Minibinder variants against a DUF3846 domain-containing protein from Kocuria

Target sequence: MATITALFVPADATAEPELRELERSTTLDALQAAVGGYVEVVHLPGVKADMFINEEGKLCGKACNVRATTLAGMLYSGLGLGDYIAGDAVITGAPDEDGDATGLDPLQVHELTGALQQI

Starting binder sequence: SATHMLNRGIFQVALERMGIKKEKGQLTKKEIKELEKLKKKLTKLSDNPNSDTKEFAKTGEKFAKILNLDHPTSIFKKLQ

Here is the predicted structure of the unmutated complex.
């Protein structure tokens, strides 16, 4: 049973970010469940990773995810200036050649958790 | 640099706060004009990884003061 490592960053600032193991065969279902709907991608080129968020999060009135928004700015995302991450976020490695999300490797986990500690 | 990256992250959130305060009518026209001026400068500093990190941080502090934020980094350290 193959899994990928993902980092869950809840919008609730009192909840700790957590690493999750997602089954490869059901990764999309797990991502959609974690964000509460269909996903959109925010690229994080500074760490070669992708952030998944609810594509309708702002329309649904989800709160600004301060930690995820800060990470996006720090890691050179294409997130427009003045834009923000609404709701819970999940971070994976960049897609492979087939377009499937990959797991975070130990270096990516180190860089992401280190960045979170600076926030 | 790590300092530049942190300044970028803080700037991203400060811009969200500016948008909220503008929508709520909590900023005067003078404040909005000054914030737009600082935003242009901060955008240039943010887009250049080799920019002066002291200038970036100092300009960011001016921006945050107009928005009545304690300190860009301190706002995040109080979110637990």
């Amino acid at each position: 049973m193959a899994t990928i490592t993902a980092l869950f960053v809840p919008a609730d600032a009192t909840a700790e970010p957590e690493l999750r193991e997602l089954e490869r065969s059901t990764t999309l279902d797990a991502l959609q469940a974690a964000v509460g709907g269909y996903v959109e991608v925010v690229h994080l080129p500074g760490v070669k990773a992708d952030m998944f968020i609810n594509e309708e999060g702002k329309l649904c009135g989800k709160a600004c995810n301060v930690r995820a928004t800060t990470l996006a700015g720090m890691l050179y995302s294409g997130l427009g200036l003045g834009d923000y991450i609404a709701g819970d976020a999940v971070i994976t490695g960049a897609p492979d050649e087939d377009g499937d999300a990959t797991g975070l490797d130990p270096l990516q986990v180190h860089e992401l958790t280190g960045a979170l500690q600076q926030i | 640099s790590a300092t530049h990256m942190l300044n970028r992250g803080i700037f991203q959130v400060a811009l969200e706060r500016m948008g909220i305060k503008k929508e709520k009518g909590q900023l005067t026209k003078k404040e909005i004009k000054e914030l737009e001026k600082l935003k242009k400068k901060l955008t240039k500093l943010s887009d250049n990884p080799n920019s002066d990190t002291k200038e970036f941080a100092k300009t960011g502090e001016k921006f945050a003061k107009i928005l009545n934020l304690d300190h860009p980094t301190s706002i995040f350290k109080k979110l637990q």

All structures and binding changes described here are computed predictions, not experimental observations.

1. The first candidate combines V13H and Q80Y, and it ranks worse than the starting design, which stays as the template for further replacements. Binder Val13, in helix 1, rests against target Val66, Thr69 and Thr70, while Gln80 at the binder's C terminus has no steady contact. The candidate cannot be placed reliably on the target. A larger, polar imidazole may fit poorly in the valine's place, but the effects of the two replacements are not separated.

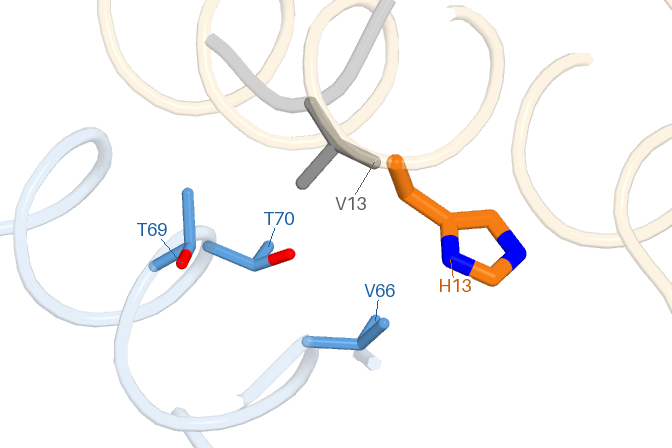
V13H is shown with the old side chain in gray, the new one in orange, and target Val66, Thr69 and Thr70 in blue. Dashes in these pictures mark polar contacts in a single prediction; a bond that most other predictions lack is treated as absent in the text.

2. M5W is expected to reduce affinity. In the template, Met5 of helix 1 lies against target Met74 and Tyr76. With tryptophan the binding mode becomes uncertain, perhaps because a rigid indole cannot follow this surface as a flexible methionine can.

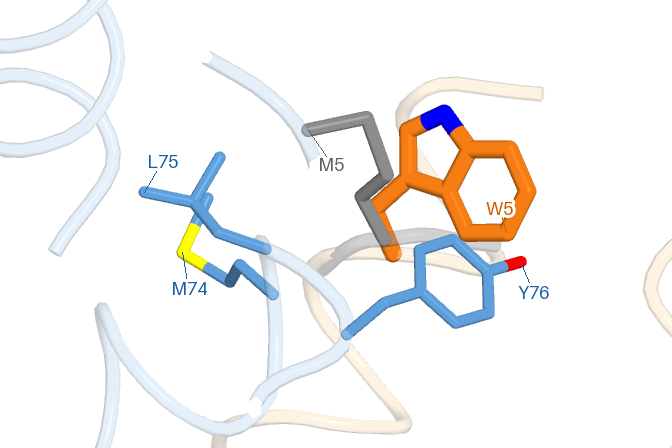
M5W is shown beside target Met74, Leu75 and Tyr76.

3. With H4L, the candidate ranks far worse. Binder His4, in helix 1, only grazes target Tyr76, and the leucine variant has no dependable placement. Leucine removes a flat ring and its hydrogen-bonding groups, but so light a contact does not explain so large a loss.

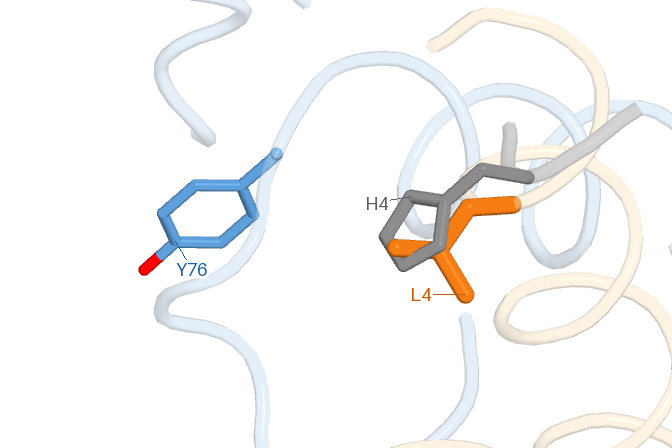
H4L is shown with target Tyr76.

4. Together, G9L and Q80R are predicted to be strongly deleterious. Binder Gly9, in helix 1, lightly touches target Thr70, Gly73 and Met74, whereas the terminal Gln80 has no regular partner. No trustworthy complex emerges. Glycine lets helices approach closely, so leucine could be acting as a wedge, although this pair alone cannot assign the loss to either replacement.

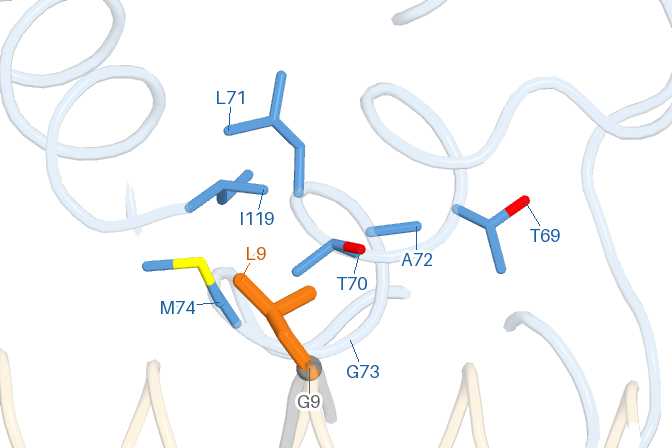
G9L is laid onto the template's pose, with target residues including Thr70, Gly73 and Met74.

5. The pair R8I and P49I is expected to hurt substantially. Binder Arg8, in helix 1, hydrogen bonds to the backbone of target Gly73 and lies against Gly73 and Tyr76. Pro49, in a binder loop, just brushes the same tyrosine. The new contacts are uncertain. An isoleucine side chain cannot donate the hydrogen bond, which is a plausible cause, but removing proline may also loosen the loop.

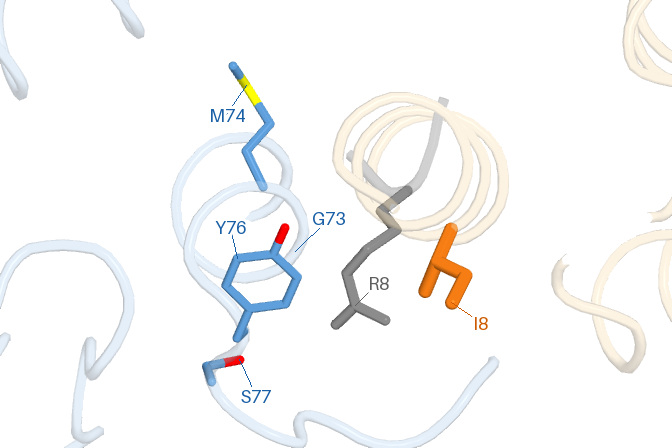
R8I is shown near target Gly73, Met74, Tyr76 and Ser77.

6. R8V on its own ranks far worse than the template. The candidate finds no convincing position on the target, so replacing binder Arg8 is enough for a large predicted loss even with Pro49 intact. Short, branched valine presumably lacks both the reach toward target Tyr76 and a donor for the Gly73 backbone.

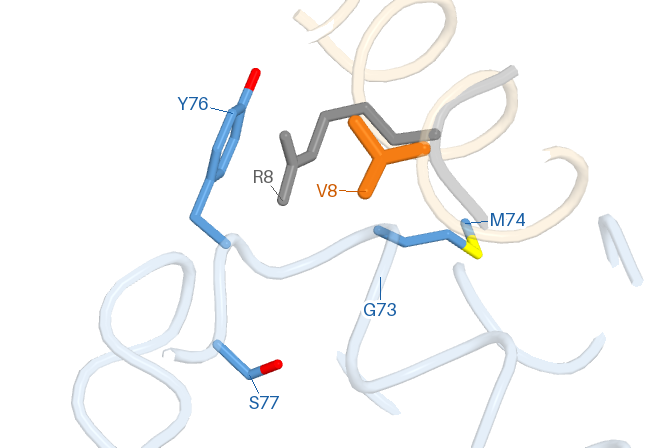
R8V is overlaid on the template's pose beside target Gly73, Met74, Tyr76 and Ser77.

7. H4Y is expected to reduce affinity sharply. Tyrosine keeps an aromatic ring where binder His4 skims target Tyr76, yet the complex is poorly defined. Since leucine also fares badly, histidine's particular size or polarity may matter, though the contacts do not reveal how.

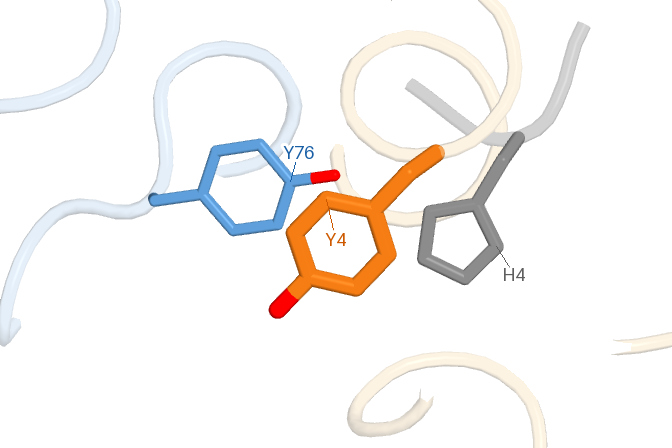
H4Y is laid onto the template's pose next to target Tyr76.

8. For R8F, the prediction is strongly deleterious. Phenylalanine could in principle stack with target Tyr76, but no reliable arrangement supports that idea. Bulk alone seems an inadequate substitute for binder Arg8, whose guanidinium can donate a hydrogen bond to the target backbone at Gly73.

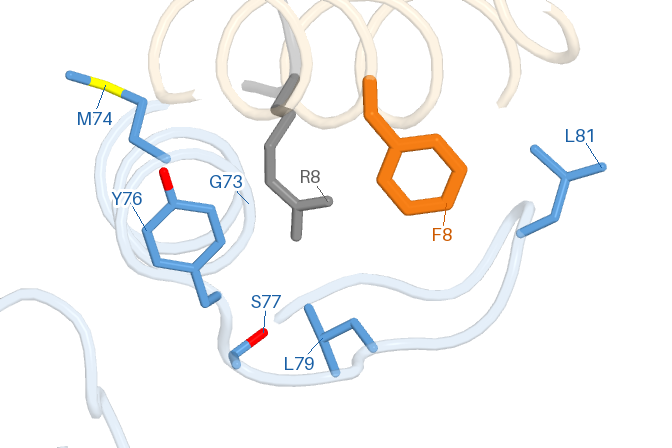
R8F is shown with target residues including Gly73, Tyr76, Leu79 and Leu81.

9. The P49M candidate ranks worse. Binder Pro49 makes only marginal contact with target Tyr76, and where the methionine would sit is unclear. Proline restricts the backbone, so the cost may come from a more mobile loop rather than from any lost contact.

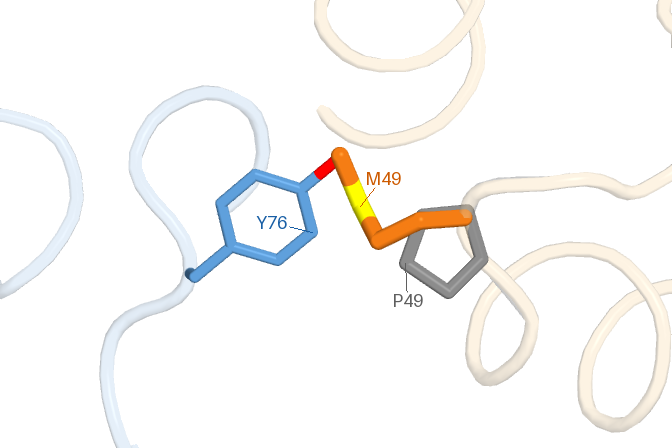
P49M is superimposed on the template's pose near target Tyr76.

10. G9S is expected to hurt a great deal. Serine adds just a small side chain where binder Gly9 approaches target Thr70, Gly73 and Met74, and even so the candidate loses a well-defined binding mode. The likely reading is that helix 1 passes too close to the target helix to leave room for it.

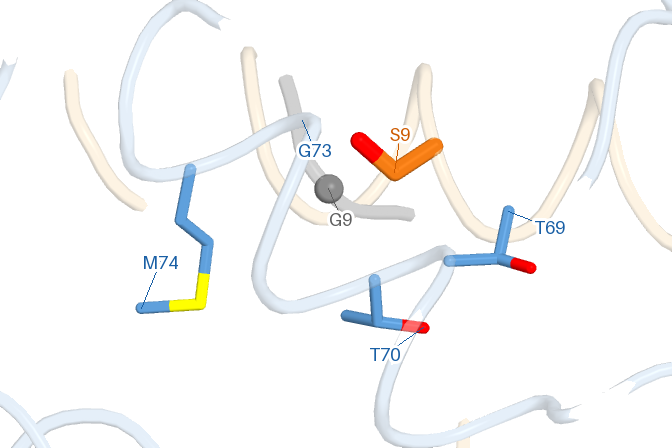
G9S is shown with target Thr69, Thr70, Gly73 and Met74.

11. G9L, this time alone, ranks far worse. As in candidate 4, the binder cannot be positioned with confidence, so Q80R is not needed to produce that loss. A small polar residue and a larger nonpolar one both do poorly opposite target Thr70, Gly73 and Met74, which points to a lack of space.

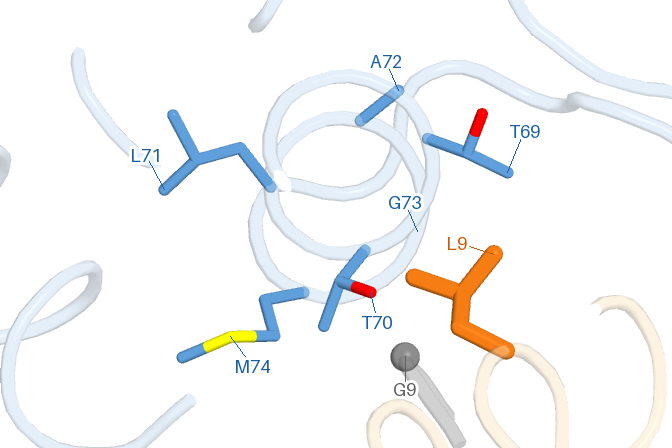
G9L is shown against the target stretch from Thr69 to Met74.

12. E16A is expected to enhance affinity greatly, and this candidate becomes the template. Binder Glu16, in helix 1, lies against Cys64 and Tyr84 in the target's loops. Alanine keeps only the Tyr84 contact, while binder Gln12 gains one with target Gly73. A carboxylate is costly to shield from water without a polar partner, and none is evident for Glu16. Removing it may lift that penalty and let the helix settle more closely.

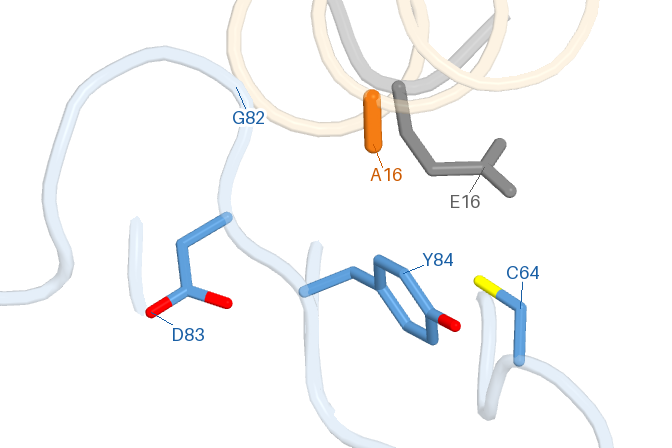
E16A is shown with target Cys64, Gly82, Asp83 and Tyr84.

13. On the new template, R8E with V13A is predicted to be highly deleterious. Binder Glu8 holds no steady contact, giving up arginine's hydrogen bond to target Gly73 and its packing with Tyr76. Ala13 reaches target Thr69 but no longer Val66 or Thr70. Elsewhere, binder Met5 leaves target Met74, and binder Lys78 gains packing and a backbone hydrogen bond at target Ile119, evidently too little to compensate. Both replacements shed contacts, and either could contribute.

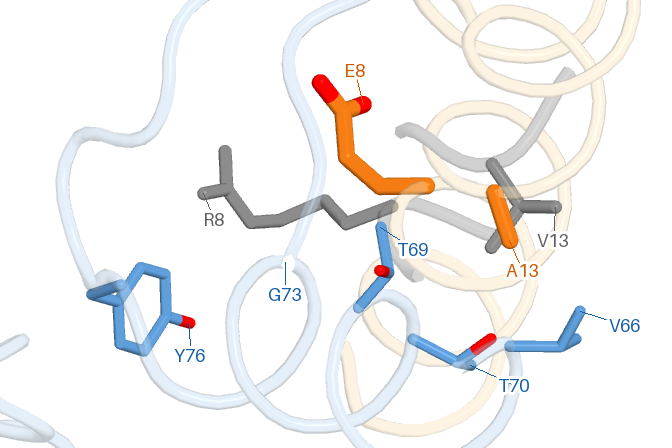
V13A and R8E are shown with target Val66, Thr69, Thr70, Gly73 and Tyr76.

14. A large reduction in affinity is expected from R8L. Binder Leu8 stays near target Gly73 and Tyr76 but scarcely meets them, and the backbone hydrogen bond is gone. Isoleucine, valine, phenylalanine, glutamate and leucine all lack a side-chain donor, consistent with this position needing arginine's combination of length and hydrogen bonding.

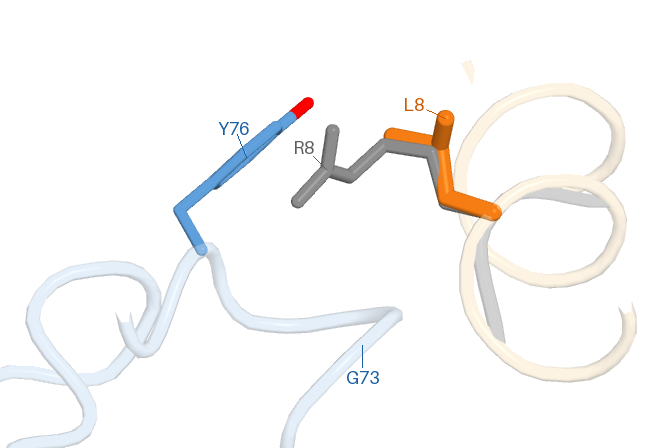
R8L is shown beside target Gly73 and Tyr76.

15. P72L ranks far better and joins E16A in the template. Neither proline nor leucine at this position in binder helix 4 makes a lasting contact with the target. The neighbouring His71, however, gains a hydrogen bond to the backbone of target Ile119. Proline lacks the amide hydrogen used in helical hydrogen bonds, while leucine favors helices, so the benefit may be indirect, through a better-formed helix that positions His71.

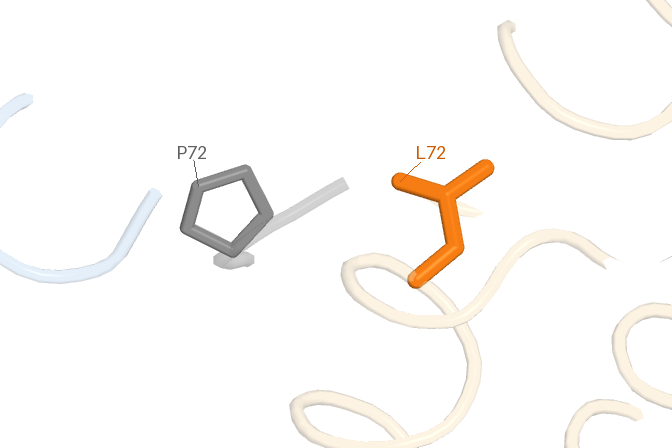
P72L is shown with the old binder laid onto the new pose and no target residue near enough to draw.

16. The combination of V13T and R17F is expected to help, and both are carried forward. Binder Thr13 keeps valine's contact with target Val66 and trades packing at Thr69 and Thr70 for hydrogen bonds to the side chain and backbone of Thr70. One turn along helix 1, Phe17 sits against target Cys64 and Val66, which Arg17 hardly touches. Binder Gln12 loses its contact with target Thr69. Threonine adds a hydroxyl within valine's shape, and phenylalanine plausibly suits the nonpolar patch, but neither is tested alone, so the credit cannot be divided.

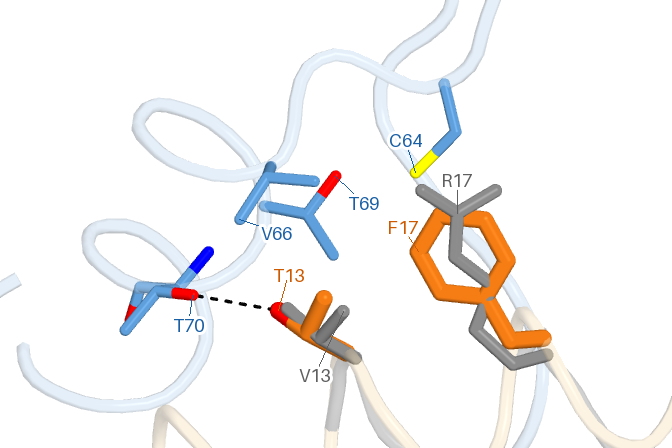
V13T and R17F are shown with target Cys64, Val66, Thr69 and Thr70.

17. G60L is predicted to be deleterious and is not kept. Position 60, in binder helix 3, has no steady target contact as either residue. Two contacts nevertheless disappear elsewhere: binder Ile10 against target Thr70, and the hydrogen bond from binder His71 to the backbone of target Ile119. The added bulk may shift how the binder's helices fit together.

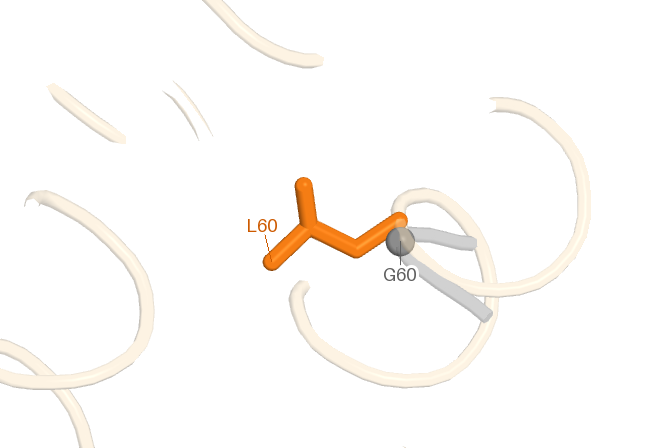
G60L is shown with no target residue close enough to be drawn.

18. T43V is predicted to be neutral, and the template keeps threonine. At this position in binder helix 2, both Thr43 and Val43 only graze target Leu81. The two side chains are nearly the same shape, and exchanging a hydroxyl for a methyl appears to matter little at the edge of the interface.

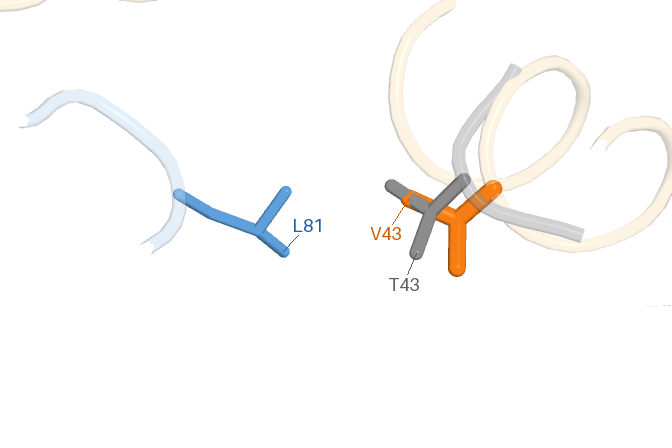
T43V is shown next to target Leu81.

The best design overall is candidate 16, which carries V13T, E16A, R17F and P72L. It ranks far better than the starting design, and its interface is predicted with confidence.

Final binder sequence: SATHMLNRGIFQTALAFMGIKKEKGQLTKKEIKELEKLKKKLTKLSDNPNSDTKEFAKTGEKFAKILNLDHLTSIFKKLQ

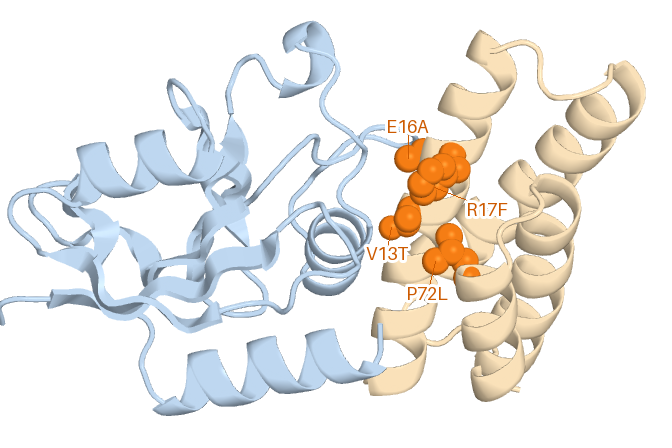
The whole final complex is shown with the target in pale blue, the binder in pale orange, and the side chains that differ from the start as orange spheres.

For this target, the predictions favor a binder that lays helix 1 closely along the target helix containing Thr70 and Gly73. They favor arginine at binder position 8, to bond with the target's Gly73 backbone and lie against Tyr76, and glycine at position 9, where there seems to be no room for a side chain. His4, Met5 and the loop residue Pro49 are preferred over the alternatives tried, although none is a main contact in the final complex.

Further along helix 1, the favored set is a small uncharged residue at position 16 against target Tyr84, plus the pairing of Thr13, hydrogen bonded to target Thr70, with Phe17 on target Cys64 and Val66. Binder Gln12 bonds to the target backbone at Gly80 and Asp83. Nonpolar binder residues fill out the surface: Leu6 on target Met74 and Gln118, Ile10 on Thr70, Leu15 on Leu81 and Gly82, and Ile20 on Tyr84. These four and Gln12 are never replaced, so their roles rest on modelled contacts alone. Binder helix 4 engages target Ile119 through His71 and Ile75, with leucine favored at position 72.

The predictions argue against nonpolar or acidic residues at binder position 8, added bulk at positions 9 and 60, glutamate at 16 and proline at 72. They also favor attention to residues away from the interface, since replacements there can add or remove contacts made by other parts of the binder.